Nanobody design against BsaR

The target is the bacterial type III secretion system protein BsaR: MDLATLVTEGMKLIGRGDLVPEGSSLDNHSTISLSLGEQQVIHIAVVDEYPVIWTPLQTDLPALRPEVKGGLLDILTEEPAPLFYPGSPALRQTDNGAELVGCFSHNAVSGAEPFVQALDQFVRLSQQCHTLILRG

The starting nanobody, numbered sequentially along its chain: EVQLVESGGGVVQPGGSLRLSCAASGSISKNYRMAWYRQAPGKQRELVALIFPALGPNSADSVKGRFTISRVNAKDTVYLQMNSLRPEDTALYYCYMSQAGRREYARYWGQGTLVTVSS

Co-folded model of the target and the binder:
Amino acid sequence: MDLATLVTEGMKLIGRGDLVPEGSSLDNHSTISLSLGEQQVIHIAVVDEYPVIWTPLQTDLPALRPEVKGGLLDILTEEPAPLFYPGSPALRQTDNGAELVGCFSHNAVSGAEPFVQALDQFVRLSQQCHTLILRG
Amino acid sequence: EVQLVESGGGVVQPGGSLRLSCAASGSISKNYRMAWYRQAPGKQRELVALIFPALGPNSADSVKGRFTISRVNAKDTVYLQMNSLRPEDTALYYCYMSQAGRREYARYWGQGTLVTVSS
């Protein structure tokens, strides 16, 4: 099942087919963006043949205090995430700021149910990261 | 290992209400989802309602507006509130959980609780 179909079927499964952008495509150059609340956007695309999900954290990792960096590590290491390779989403610093990024595992893309379960975990982890960054 | 125990099934008149519950116990991760399925005699098992921790609940079209799944965050228990029951809702109702633990993705089923809607 291709990634665009997984997103479409996944959103229908949870009664949110309205979140899928019209005109989503199957090619390697398309990004699917899901608006999950007022300022949280989740991006999903095939990158170099891998199914990837990411969200901007609206900060720069080098600018964070050590306590906040430690808290981010705690968030990502406390909860197992086997629906992502290599077992957890990761933080990365890009030219446009910090991002939470995940690579969906084979099991995560095996059907709409495991796919939405992976998405749900990613949303929860990103919300925890946002909350910690704003507090700190 | 997770165990799922359903309760709340019974006999009810058309138009009546029932509340099913499913208690999960064992090694439960934070990354799980729960659902209710049903199977009527001679029919295939079908999804009734599901709930994810962040993405929330949804009920199948056949029961939308009548059945609502809910969860108590402090307990590993989900409920299915069934209102305006019809004879076609007669079925064995199964609790379902899938979870992503440290090393594996696992699926669990309860034994089922019978709901009979008859006049």

All structures and binding changes here come from a computational model, and none is measured.

1. The takeaway for L55->I in CDR2 is that predicted binding deteriorates. The binder's L55 lies against target I14, L119 and D120, with a backbone hydrogen bond to D120. Isoleucine keeps everything except the L119 contact. It branches closer to the backbone, so it probably reaches less well into this hydrophobic patch. The starting design remains the incumbent, the best so far.

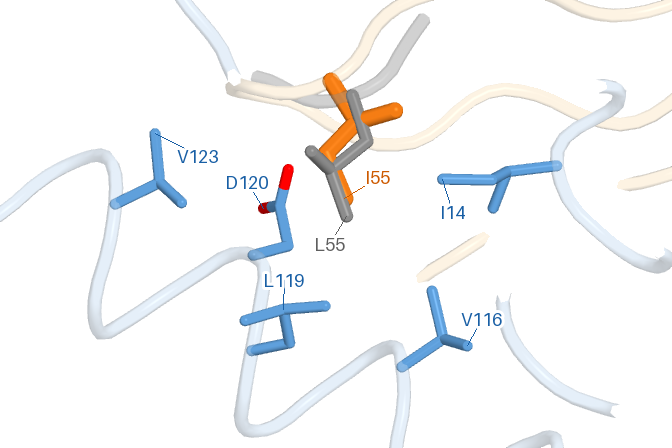
L55->I near target I14, L119 and D120, with the old side chain gray, the new one orange and target residues blue. Each close-up shows one of several predicted models, with close polar atoms joined by dashes; only those that persist from model to model count as bonds in the text.

2. A54->V in CDR2 is a predicted gain for binding. Alanine makes a backbone hydrogen bond to target D120 and rests against R124, both helical residues. Valine keeps these and adds packing against D120, while binder P53 and N58 newly touch target D120 and G15, respectively. A slightly larger side chain seems to fit more snugly. This mutant becomes the incumbent.

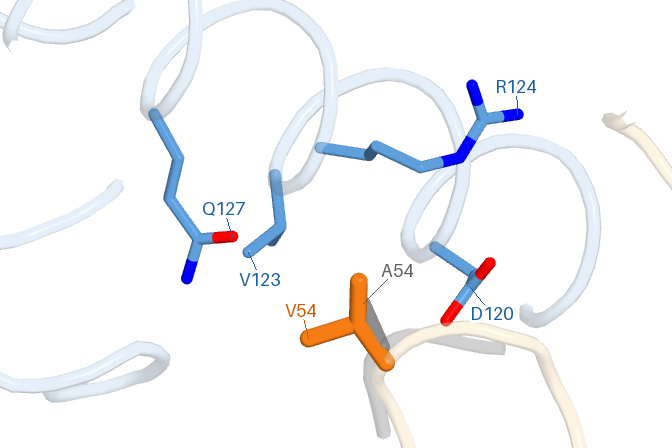
A54->V beside target D120, V123 and R124.

3. Given F52->Q + L55->Y + S98->Y, the mutant is expected to fall far short of the incumbent. It has no reliable modelled placement, so only the old contacts can be read. Binder F52 covers target I14, V116, Q117 and D120, L55 sits alongside, and S98 in CDR3 hydrogen-bonds to target Q117. Added polarity at 52 or bulk at either other site could be responsible.

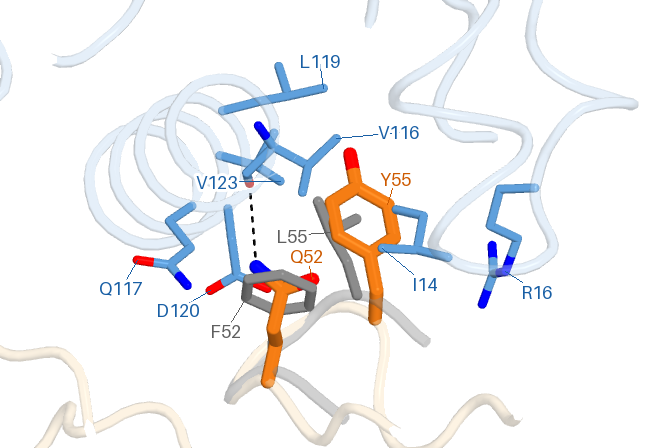
L55->Y and F52->Q near target I14, V116, Q117 and D120.

4. Against BsaR, F52->D + N58->H + Y96->H makes for a much worse predicted binder. Again the model cannot place it with confidence. Aspartate would put negative charge where the binder's ring met target I14, V116 and acidic D120, a plausible penalty. Yet binder N58, which hydrogen-bonds to the target's L13 backbone, also changes, as does Y96, which only grazes target E113.

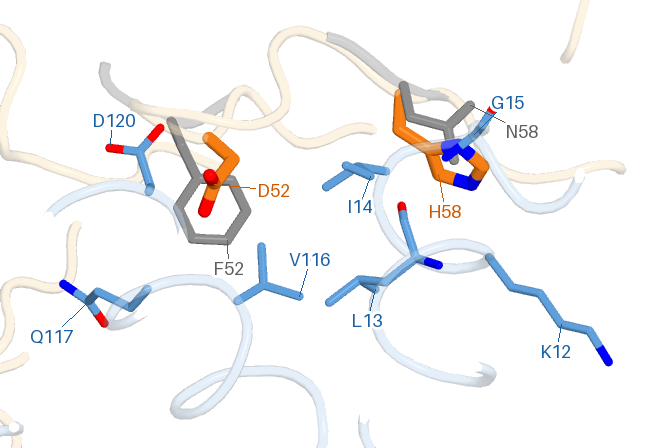
F52->D and N58->H, laid onto the earlier design's pose, near target L13, I14, V116 and D120.

5. N31->L + F52->L + R102->K weakens predicted binding. In CDR1, L31 trades asparagine's hydrogen bond to target Q121 for packing against loop residues E79 and P82. Binder L52 retains target V116 and D120 but loses I14 and Q117, and K102 in CDR3 gives up target P80. Binder K30 and S98 each lose a backbone hydrogen bond. Leucine seems to cover less than the ring did, though the three effects cannot be separated.

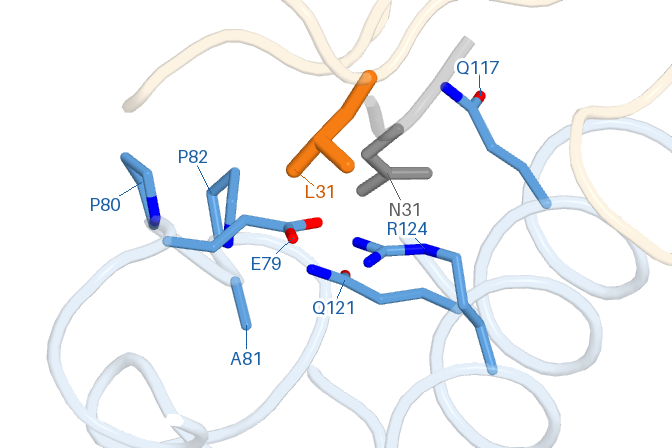
N31->L near target E79, P82, Q117 and Q121.

6. For L55->Y, the predicted change in binding is a large decrease. No trustworthy complex emerges. Tyrosine is probably too bulky or too polar for the space leucine fills among target I14, L119 and D120. This mutation alone could therefore account for mutant 3, which tells us little about its other two.

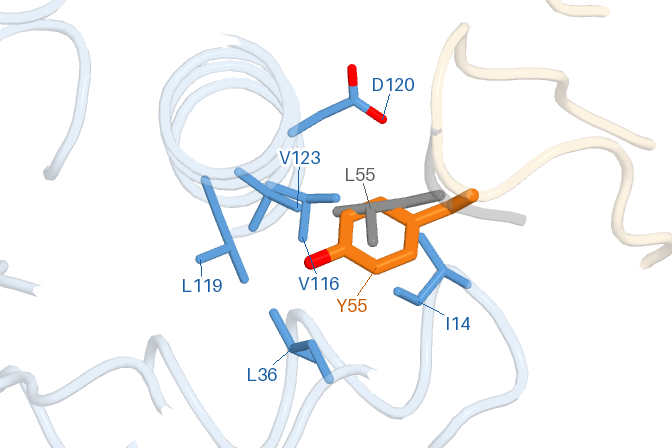
L55->Y amid target I14, V116, L119, D120 and V123.

7. The takeaway for N31->T + G56->L + Q99->K is that predicted binding deteriorates sharply. The binder's placement is uncertain. Its N31 had hydrogen-bonded to target Q117 and Q121, whereas G56 and Q99 only brushed target I14 and Q117, respectively. Threonine may miss the amide's reach, or CDR2 may need glycine's flexibility.

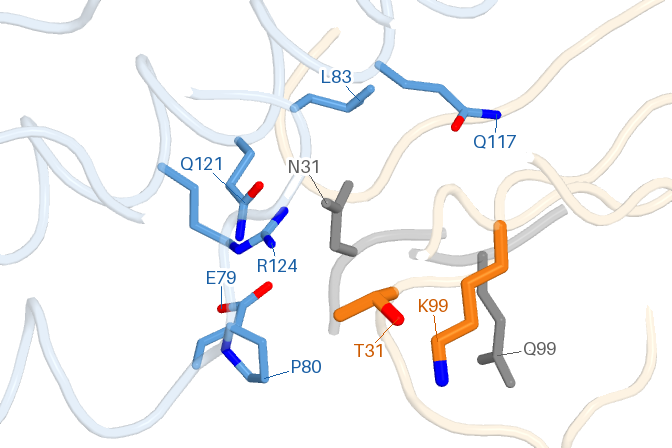
N31->T and Q99->K near target Q117, Q121 and R124.

8. N31->E + P57->T + S98->R is a predicted loss for binding. Binder E31 forms a salt bridge with target R124, but approaches like-charged D120 and loses the hydrogen bonds to Q117 and Q121. Binder R98 bridges to target E113 at the cost of serine's side-chain bond to Q117, while position 57 stays marginal. The new ion pairs apparently fail to repay the repulsion and lost bonds.

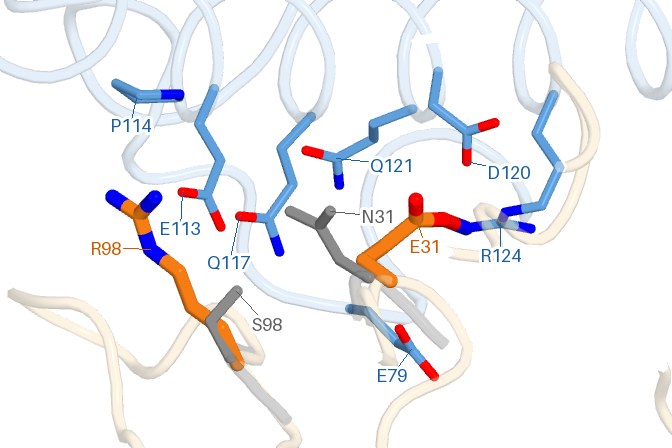
N31->E and S98->R near target E113, Q117, D120 and R124.

9. Given K30->R + R33->M + V54->A, the mutant is expected to surpass the incumbent by a wide margin. In CDR1, R30 keeps lysine's backbone bond to target R124 and adds salt bridges to E78 and E79. Binder M33 still lies against target E113, without arginine's salt bridge. Binder F52 gains target L13, and A100 gains P114 and a backbone bond to Q117. All three mutations carry forward into the new incumbent. Because V54->A restores the starting residue, the advance over the start belongs to the CDR1 pair, in unknown shares.

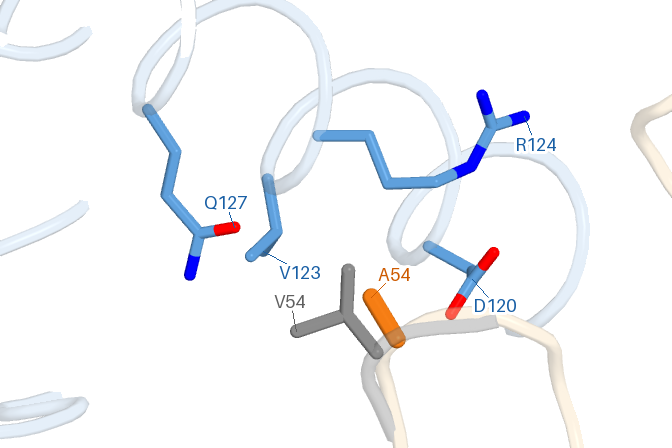
V54->A beside target D120, V123 and R124.

10. Against BsaR, G56->Y makes for a much worse predicted binder. Glycine has no stable target contact, and tyrosine merely skims I14. Nearby, binder F52 loses target L13 and L55 loses L119, although Q117 gains contacts. Glycine permits backbone angles that other residues disfavor, so it may shape CDR2, which would also fit mutant 7.

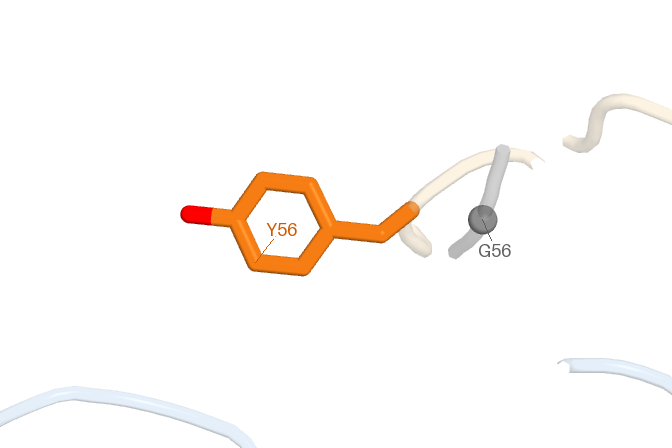
G56->Y, with no target residue close enough to be drawn.

11. A100->L in CDR3 has essentially no effect on predicted binding. Alanine touches target L83 and P114, while leucine reaches P82, L83, Q117 and Q121 but drops P114 and the backbone bond to Q117. Binder R30 and N31 also lose or exchange hydrogen bonds. Gains and losses seem to cancel, and the incumbent stays.

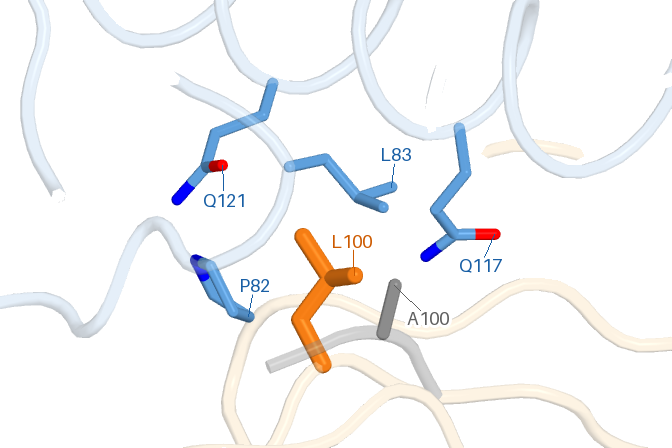
A100->L near target P82, L83, Q117 and Q121, with the old binder laid onto the new pose.

12. For L55->V + N58->T + Y105->D, the predicted change in binding is negligible. Binder V55 loses target L119, and T58 loses the bond to the L13 backbone, though both still touch I14. In CDR3, D105 leaves target E113 and P114 to hydrogen-bond with N107. The contacts do not explain why these losses are tolerated, but the L119 contact is evidently not indispensable. The incumbent is kept.

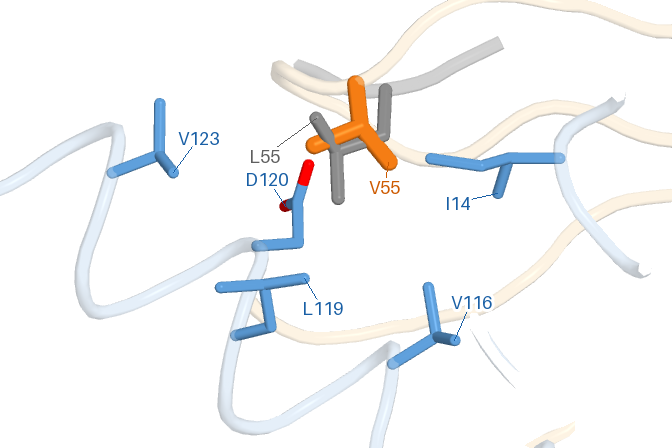
L55->V near target I14, L119 and D120.

13. The takeaway for P53->D + Y96->R + Q99->D is that predicted binding holds about steady. In place of proline's packing, binder D53 makes a backbone bond to target D120 and a salt bridge with R124. Binder R96 turns a hydrogen bond with target E113 into a salt bridge, and D99 remains peripheral. The cost of stripping water from these charges may offset their pairing, and none is adopted.

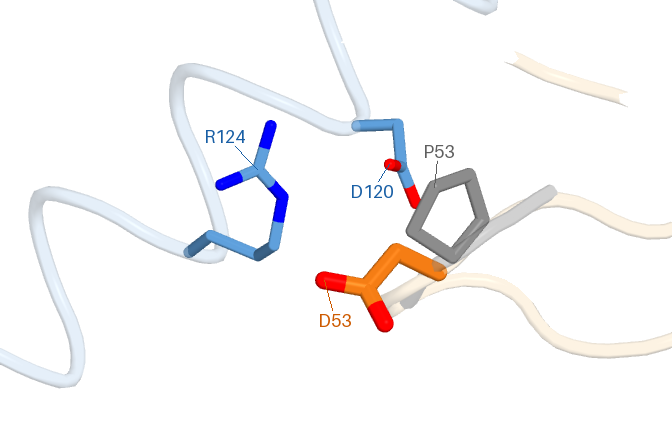
P53->D beside target D120 and R124.

14. R30->E is predicted to be roughly binding-neutral. The binder loses its salt bridges to target E78 and E79 and its backbone bond to R124, and now holds a like charge against E79. New contacts from binder Y105 to target Q117 may compensate. The incumbent keeps R30, but this result cautions against crediting its salt bridges for the gain in mutant 9.

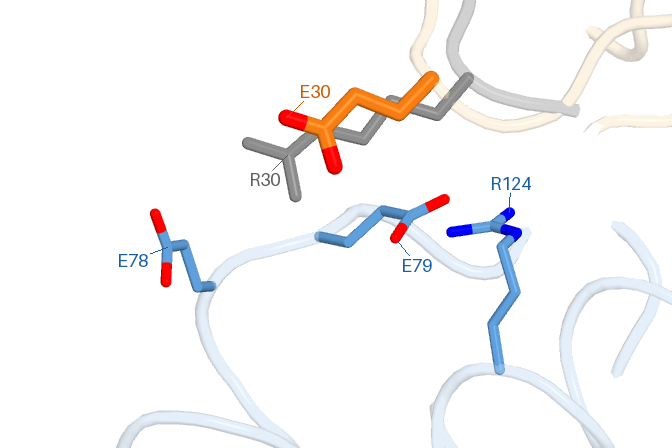
R30->E near target E78, E79 and R124.

15. Given P53->S, the mutant is expected to roughly equal the incumbent. Proline rests against target D120, whereas serine, whose backbone has an NH to donate, forms a backbone hydrogen bond there. A few packing contacts lapse, including binder A54 with target R124. The exchange appears even, and P53 stays.

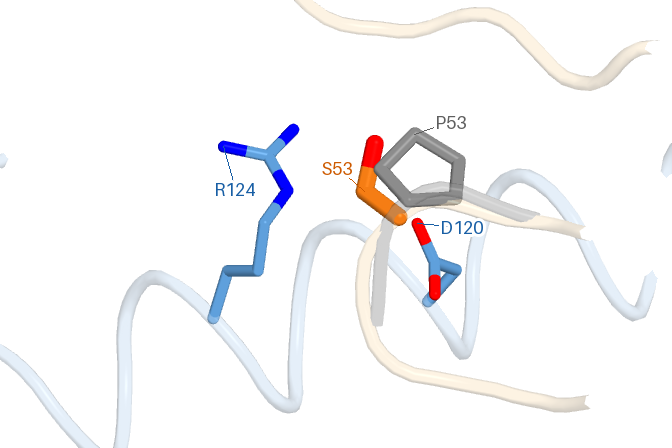
P53->S beside target D120 and R124.

16. Against BsaR, L55->A + A100->Y + R103->G makes for a much worse predicted binder. Binder A55 keeps target I14 and its backbone bond to D120 but no longer packs against L119 or D120. Binder Y100 reaches target P82 and N107 while losing P114 and Q117, and G103 gives up a faint touch on N107. CDR1 loses polar contacts too. An underfilled site at 55 and crowding at 100 are both plausible causes.

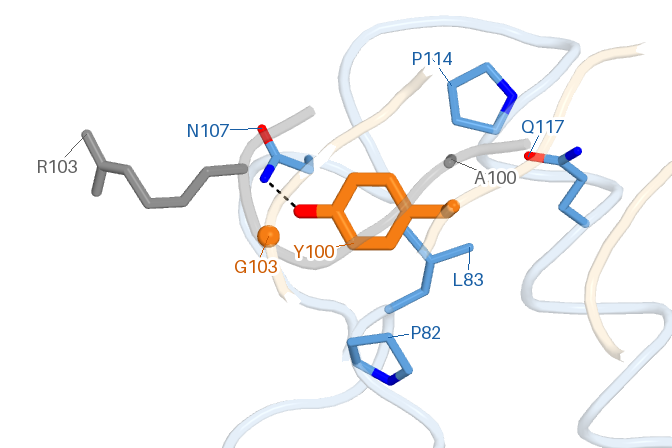
A100->Y and R103->G near target P82, L83, N107 and P114.

17. M33->N has no appreciable effect on predicted binding. Methionine's packing against target E113 becomes a hydrogen bond from asparagine, with scattered gains and losses elsewhere. Two quite different neutral residues thus serve at binder position 33, hinting that removing arginine matters more than installing methionine. The incumbent is unchanged.

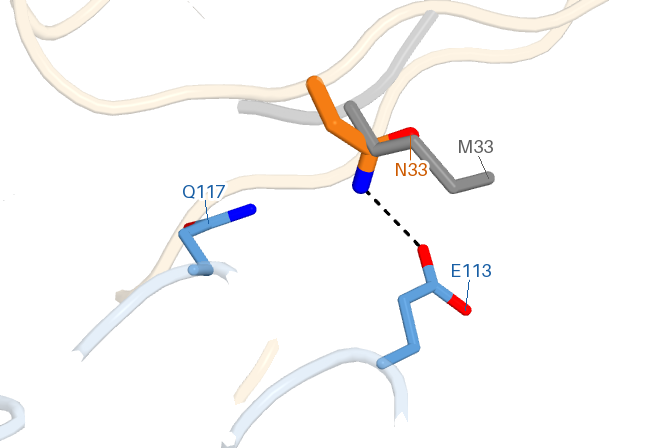
M33->N near target E113 and Q117.

The best design overall is mutant 9, which differs from the start by K30->R + R33->M. It is predicted to bind far better, with a confidently modelled interface.

Its sequence is: EVQLVESGGGVVQPGGSLRLSCAASGSISRNYMMAWYRQAPGKQRELVALIFPALGPNSADSVKGRFTISRVNAKDTVYLQMNSLRPEDTALYYCYMSQAGRREYARYWGQGTLVTVSS

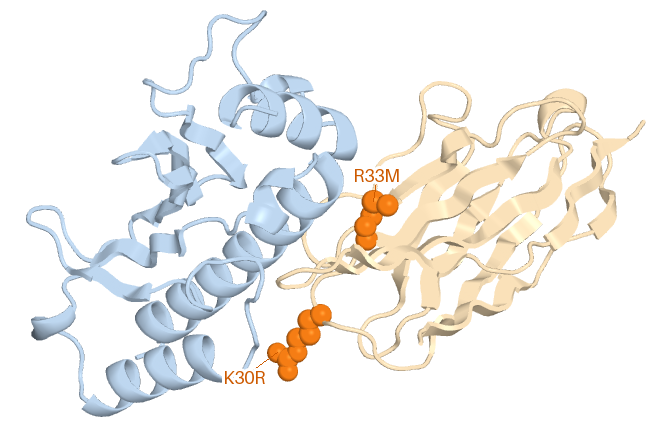
The whole final complex, with the target pale blue, the binder pale orange and side chains that differ from the start as orange spheres.

What does BsaR want from a binder? The predictions favor a CDR2 that covers the helical patch of target L13, I14, V116 and L119 and makes backbone hydrogen bonds to D120. That means leucine at binder position 55, a small hydrophobic residue at 54, glycine at 56 and probably phenylalanine at 52, although 52 is never varied alone. They also favor neutral hydrogen-bonding side chains, binder N31 and S98, facing target Q121 and Q117, again on evidence from combined mutants.

The best predicted CDR1 pairs R30 with a neutral residue at 33, opposite target E113. Binder positions 30 and 53 tolerate quite different side chains, and 100 accepts alanine or leucine. The predictions argue against tyrosine or isoleucine at 55, bulk at 56, and counting on extra salt bridges alone to improve binding.